A binder for this site on RelE, an mRNA-degrading endonuclease from the Pseudonocardiaceae RelBE toxin-antitoxin system, faces a mixed surface. It must cover greasy side chains on helices and a strand while accommodating the charged groups around them.

Target: MTKLNHDASPSAYGVRMSEQAEKGLKQLRPERLADTAMSFIWNDLPSDPTEYGDYGRKLHGALTGKYSAKRKKFRIVYRITSNPDMIEILEIHPR

Starting minibinder, 65 residues: MSIEKLIEALENFSKTTIYYIIKIEVKKLKKKGDLDIEEILKNLSPEQRIKFLKAFEKVEKELNQ

Structure prediction before any mutation:
């Protein structure tokens, strides 16, 4: 990942978690990976979850309208809504 | 984590997600020697205190094992 320092406007997007995402989070092993994934979702992704930030990519085909963020040991699928600006985490999976 | 961001977490997530958020933040504060539960509780409503304390008890249990 070649991202630059990201600065705090950590309230730029709100965060919600679906039941499926919570299930995926609880299933990540080792437990520290779940901590890392939650920290990414809560502290990093909300600063710019769009394809113009450091993390997100648009998905296509059957998943049009959704985004993916891939990290070394996990990936998430999420959607972005506006008014208010929110991300909803839909799926969390090991890589 | 600011008090405003903590309140956001307590108001908008299920118990599972709150637990992970509190675990992450408590670990950070303990490392820095900055964990002050009384200061946190002072800034929360009674309902928010209940949610925080339930999560914090689980976190303490996990961290003290």
């Amino acid at each position: 990942m070649t991202k630059l320092n990201h600065d705090a406007s950590p309230s730029a997007y709100g965060v919600r978690m679906s039941e499926q995402a919570e299930k995926g989070l609880k299933q990540l092993r080792p437990e520290r990976l779940a901590d890392t994934a939650m920290s990414f979702i809560w502290n990093d992704l909300p600063s710019d979850p769009t394809e113009y930030g450091d993390y997100g990519r648009k998905l296509h085909g059957a998943l049009t309208g959704k985004y993916s963020a891939k990290r070394k040991k996990f990936r998430i699928v999420y959607r972005i809504t506006s008014n208010p600006d929110m991300i909803e985490i839909l799926e969390i999976h090991p890589r | 984590m600011s008090i405003e961001k903590l309140i956001e977490a307590l108001e908008n997530f299920s118990k599972t997600t709150i637990y992970y958020i509190i675990k992450i933040e408590v670990k950070k504060l303990k490392k820095k020697g900055d964990l002050d539960i009384e200061e946190i509780l002072k800034n929360l409503s009674p309902e928010q205190r209940i949610k925080f304390l339930k999560a914090f008890e689980k976190v303490e249990k996990e961290l003290n094992q």

The structures are computed, and every verdict on binding comes from a predicted interface score, not a measurement. Each round changes the current lead, initially the starting design, and is judged against it.

Problem: Binder K5, in the first helix, lies against target W42 and hydrogen-bonds to its backbone. What does K5R do?

Solution: The predicted effect is positive, and K5R is carried forward. Arginine keeps both interactions, so the contacts alone do not explain the gain, though its flat guanidinium group may suit the tryptophan.

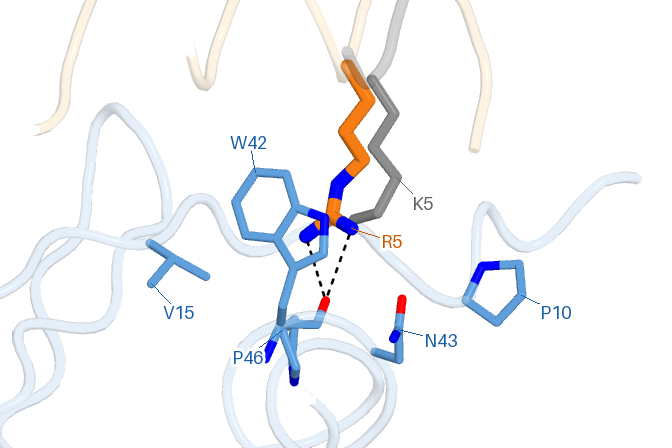
K5R near target W42 and N43, with the old side chain gray, the new one orange and target residues blue. Here and below, any dashes link polar atoms that lie close in one sampled model; the text goes by what most predictions agree on, which may be fewer bonds.

Problem: In the binder's second helix, Y20 touches target L25, E31, A34 and M38 and hydrogen-bonds to E31. How does Y20L fare?

Solution: It is far inferior by the score. Leucine reaches only L25 and M38, and two salt bridges vanish, binder K23 to target E31 and binder K27 to target D35. In this setting, tyrosine may steady its charged neighbors.

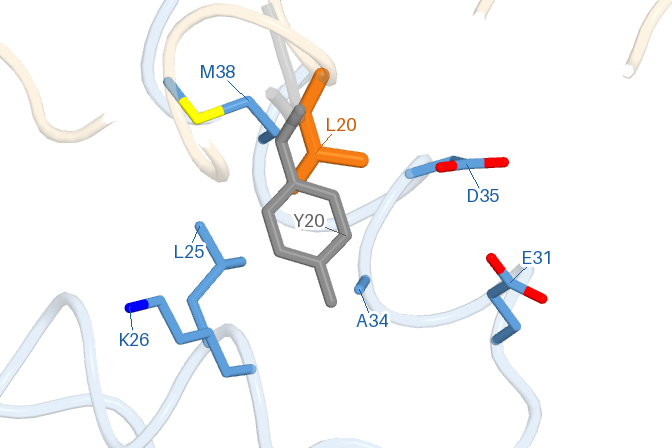
Y20L amid target L25, E31, A34 and M38.

Problem: Binder R5 holds target W42 through packing and a backbone hydrogen bond. What follows from R5S?

Solution: The predicted effect is strongly negative. The binder shifts, and serine merely grazes target N5 and H6, probably being too short to reach W42.

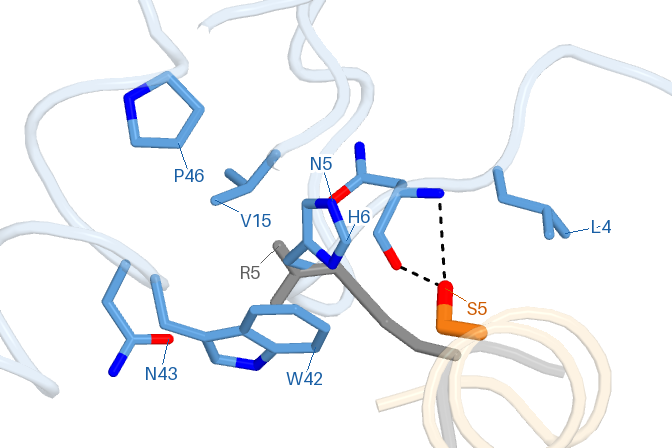
R5S with target N5, H6 and W42.

Problem: Binder R5 engages target W42, while binder Y19 only brushes target E31. What about R5Q+Y19W?

Solution: The pair is far inferior by the score, with no reliable binding arrangement predicted. Losing the long, positive side chain may matter, but Y19W could also be responsible.

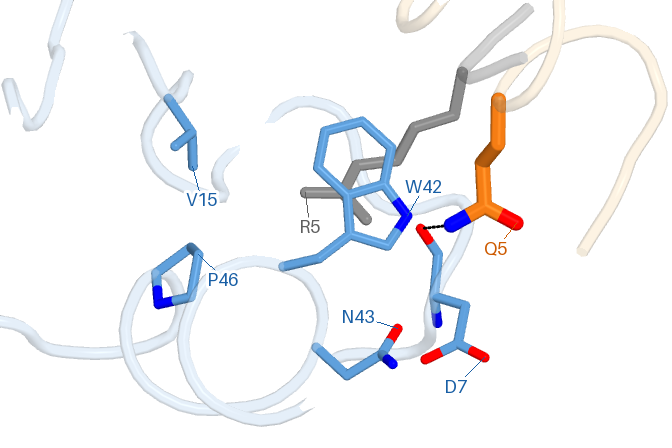
R5Q near target V15, W42 and N43.

Problem: F13, in a binder loop, nestles against target V15, R16, M17 and W42. How does F13Y compare?

Solution: The predicted effect is large and negative. Tyrosine hydrogen-bonds to the V15 backbone but loses M17, and added contacts from binder I24 and E25 do not compensate. The hydroxyl probably disturbs the ring's fit in a largely nonpolar spot.

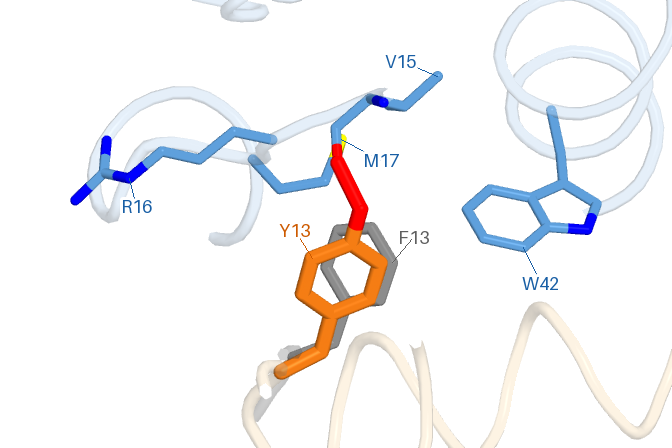
F13Y among target V15, R16, M17 and W42.

Problem: Binder T17 hydrogen-bonds to target E22 and touches M38, while binder I24 rests on target M38 and S39. What does T17F+I24N bring?

Solution: The design is much inferior by the score and cannot be placed with confidence. A bulky ring may crowd one position and a polar amide may spoil packing at the other, but their effects cannot be separated.

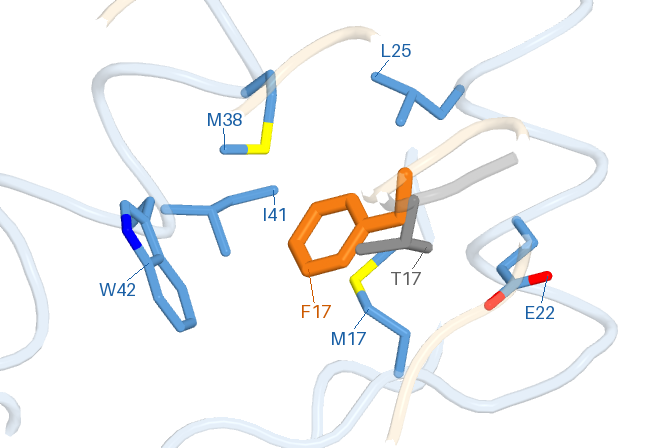
T17F near target M17, E22 and M38.

Problem: Binder E8 skims target G14 and V15, and binder I24 meets target M38 and S39. What happens with E8D+I24V?

Solution: This pair is superior by the score and joins K5R in the current lead. Binder D8 forms a salt bridge with target R16, and V24 keeps isoleucine's partners. Binder E25 gains contact with target W42 and a hydrogen bond to N43, while binder T17 leaves M38. Charge pairing and a slightly smaller side chain could both help, though neither change is tested alone.

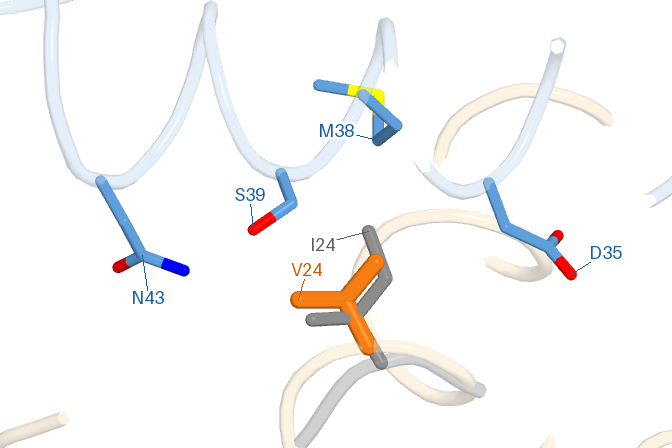
I24V beside target D35, M38 and S39.

Problem: Binder D8 pairs with target R16, and binder Y20 spans target L25, E31, A34 and M38. Where does D8I+Y20V land?

Solution: Its predicted effect is sharply negative. Isoleucine finds no lasting partner, and valine retains only M38. Binder N12 also loses R16, and binder V24 trades M38 for D35. Weakening two separate patches probably accounts for the fall.

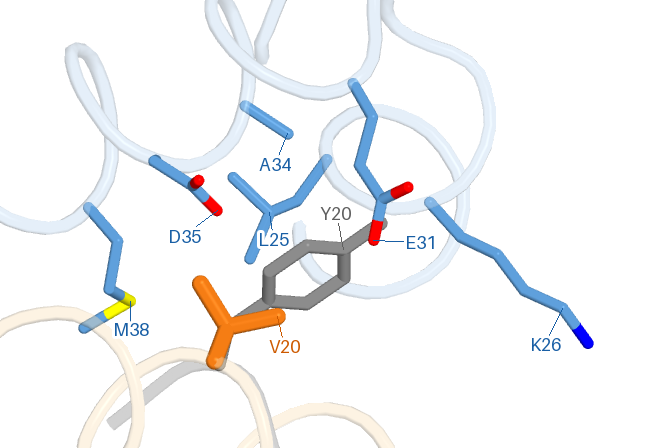
Y20V with target L25, E31, A34 and M38.

Problem: Binder Y20 covers target L25, A34 and M38 and bonds to E31, while binder I21 sits on target M38 and W42. What comes of Y20L+I21L?

Solution: The predicted effect is roughly neutral, so the current lead stands. Binder L20 again reaches only L25 and M38, and L21 keeps both partners. This time the nearby salt bridges survive, and new hydrogen bonds join binder S14 to target E22 and binder K28 to target N43. The cost of Y20L evidently depends on context, which now differs by D8, L21 and V24.

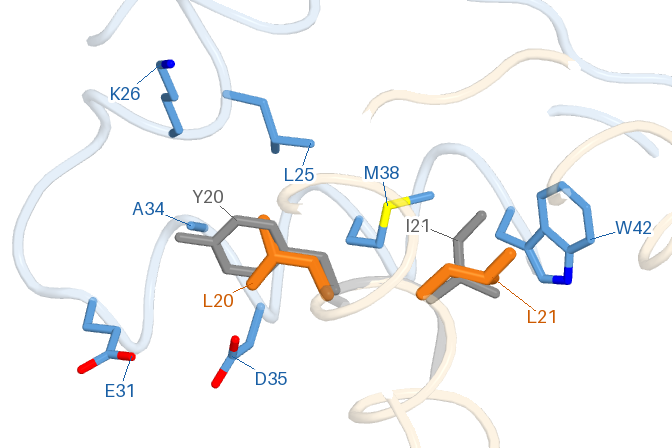
Y20L+I21L against target L25, E31, M38 and W42.

Problem: Binder M1 touches target W42, and binder I21 touches both M38 and W42. How does M1I+I21V perform?

Solution: It is about level by the score and is not kept. Binder I1 barely meets target K3, V21 preserves its packing, and binder E25 moves its hydrogen bond from target N43 to W42. The terminal methionine's contact appears dispensable.

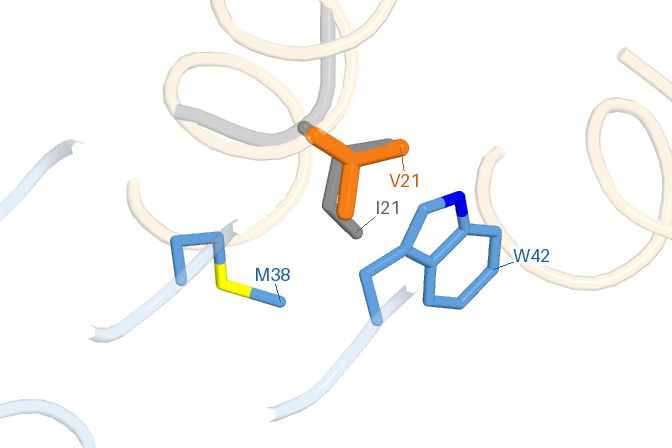
I21V beside target M38 and W42.

Problem: Binder M1 leans on target W42, and binder T17 hydrogen-bonds to target E22. What results from M1L+T17Y?

Solution: A large negative effect is predicted. Leucine makes no stable contact, while tyrosine gives up E22 to press against target M17, M38 and W42. Binder A9 and N12 lose their packing, and binder Y20 loses its bond to target E31. Since M1 was replaceable in the previous round, crowding by the new ring is the likelier cause.

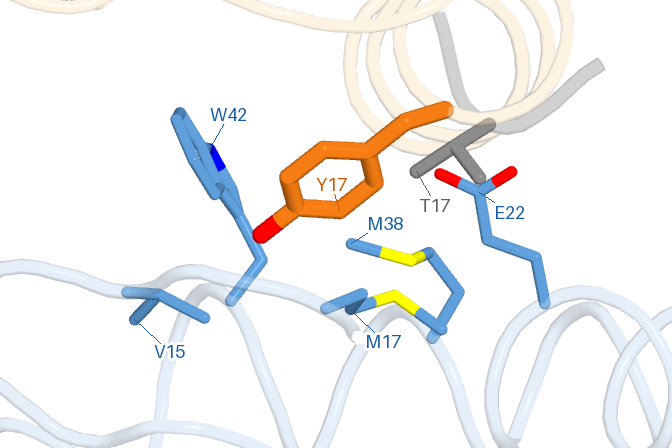
T17Y among target M17, E22, M38 and W42.

Problem: Binder Y20 lies across target L25, A34 and M38 and bonds to E31, and binder K23 forms salt bridges with target E31 and D35. What does Y20K+K23R do?

Solution: It proves far inferior by the score, yielding no dependable model of the complex. Arginine preserves the charge at binder position 23, so a lysine in tyrosine's greasy seat is the more plausible, though unproven, cause.

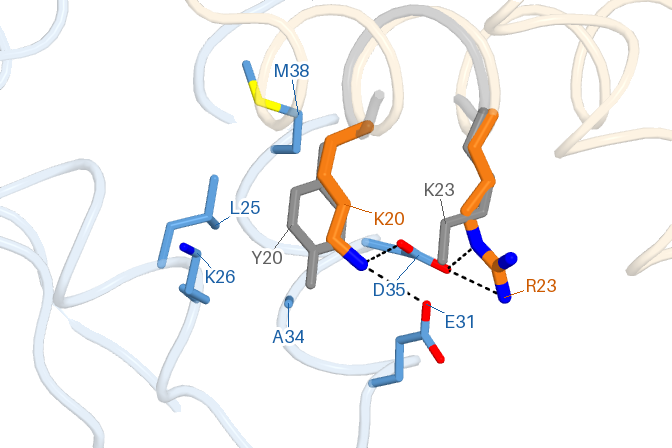
Y20K+K23R near target L25, E31, D35 and M38.

Problem: Binder I21 contacts target M38 and W42, whereas E60, in the binder's fourth helix, has no consistent target partner. How does I21L+E60M compare?

Solution: The predicted effect is negligible, leaving the current lead in place. Binder L21 retains its contacts and M60 makes none that last. Binder T17, V24 and K28 gain contacts with target M38, D35 and N43, respectively, to no clear benefit.

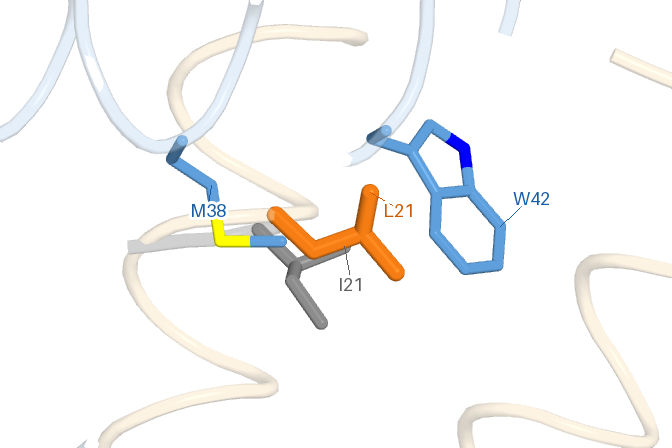
I21L with target M38 and W42.

Problem: D34, in a binder loop, has no persistent contact with the target. What follows from D34E?

Solution: The two designs are comparable by the score, and the change is dropped. Glutamate also stays unengaged, which probably explains the tie, although the backbone of binder S14 gains a hydrogen bond to target E22.

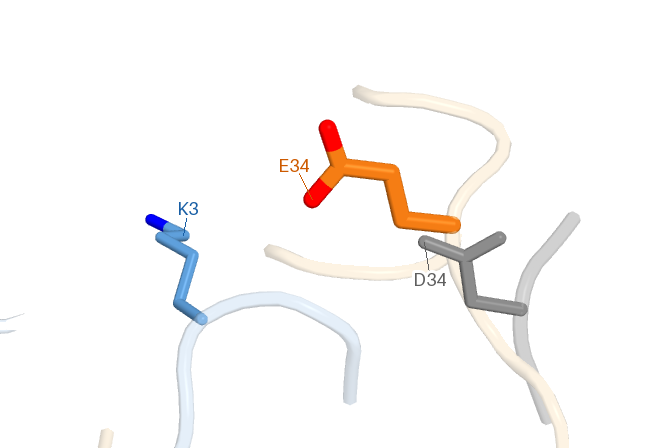
D34E with target K3.

Problem: Binder T16 touches target K26, and binder V59 has no steady partner on the target. What about T16E+V59A?

Solution: The predicted effect is close to nil, and the current lead remains. Binder E16 touches K26 without forming a salt bridge, and A59 stays out of contact. Gains at binder S14, Y19 and Y20 may offset the lost bridge between binder K27 and target D35.

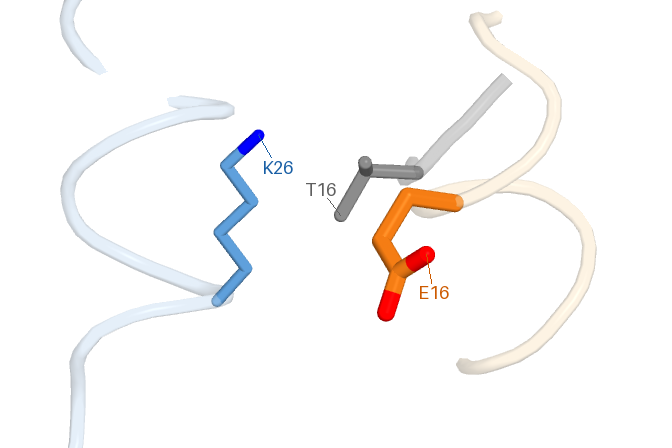
T16E beside target K26.

Problem: Binder I21 fits against target M38 and W42. What does I21L do alone?

Solution: It is essentially tied by the score and is not adopted. Leucine keeps both partners, and the extra contacts seen with I21L+E60M recur. This position seems to accept several aliphatic shapes.

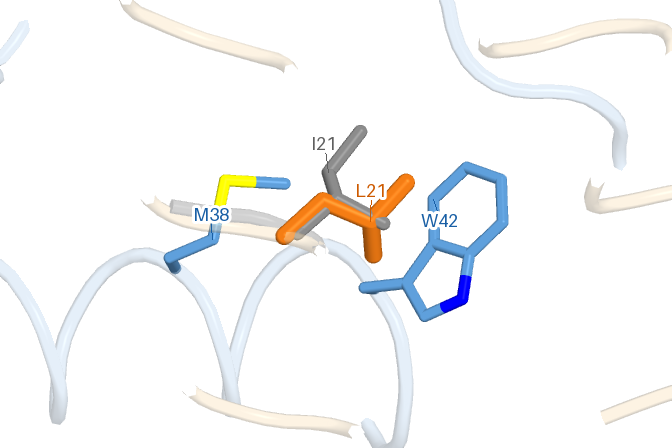
I21L against target M38 and W42.

The best design carries K5R+E8D+I24V. It is far superior to the start by the score, and its interface is predicted with confidence.

Final design: MSIERLIDALENFSKTTIYYIIKVEVKKLKKKGDLDIEEILKNLSPEQRIKFLKAFEKVEKELNQ

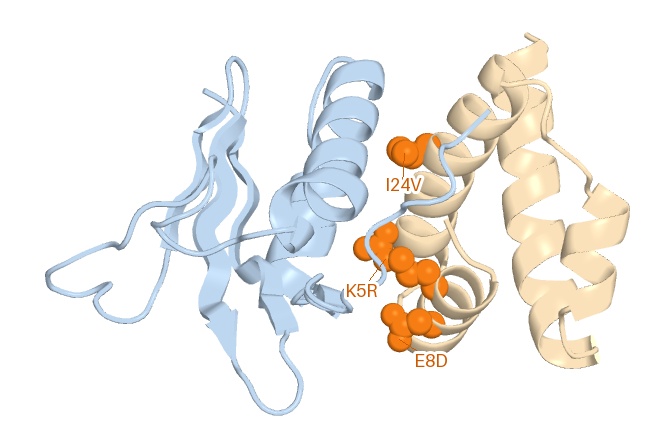
The final complex, with the target pale blue, the binder pale orange and side chains that differ from the start as orange spheres.

The predictions favor a binder that covers target M38 and W42 and pairs with the surrounding charges. On the binder, that means arginine at position 5 against W42, phenylalanine at 13 by the target's strand, and a small polar threonine at 17 facing target E22. Tyrosine is the safest choice at 20, where it combines packing with a hydrogen bond to target E31 and leucine is tolerated only in one context.

Binder position 21 accepts isoleucine, leucine or valine. Aspartate at 8, facing target R16, and valine at 24 are favored as a pair, while lysines at 23 and 27 meet the target's acidic E31 and D35 patch.

The predictions argue against serine at binder position 5 and tyrosine at 13. With less certainty, because they come in paired changes, they also disfavor aromatic rings at 17 and valine or lysine at 20. Extra contacts alone do not guarantee better predicted binding.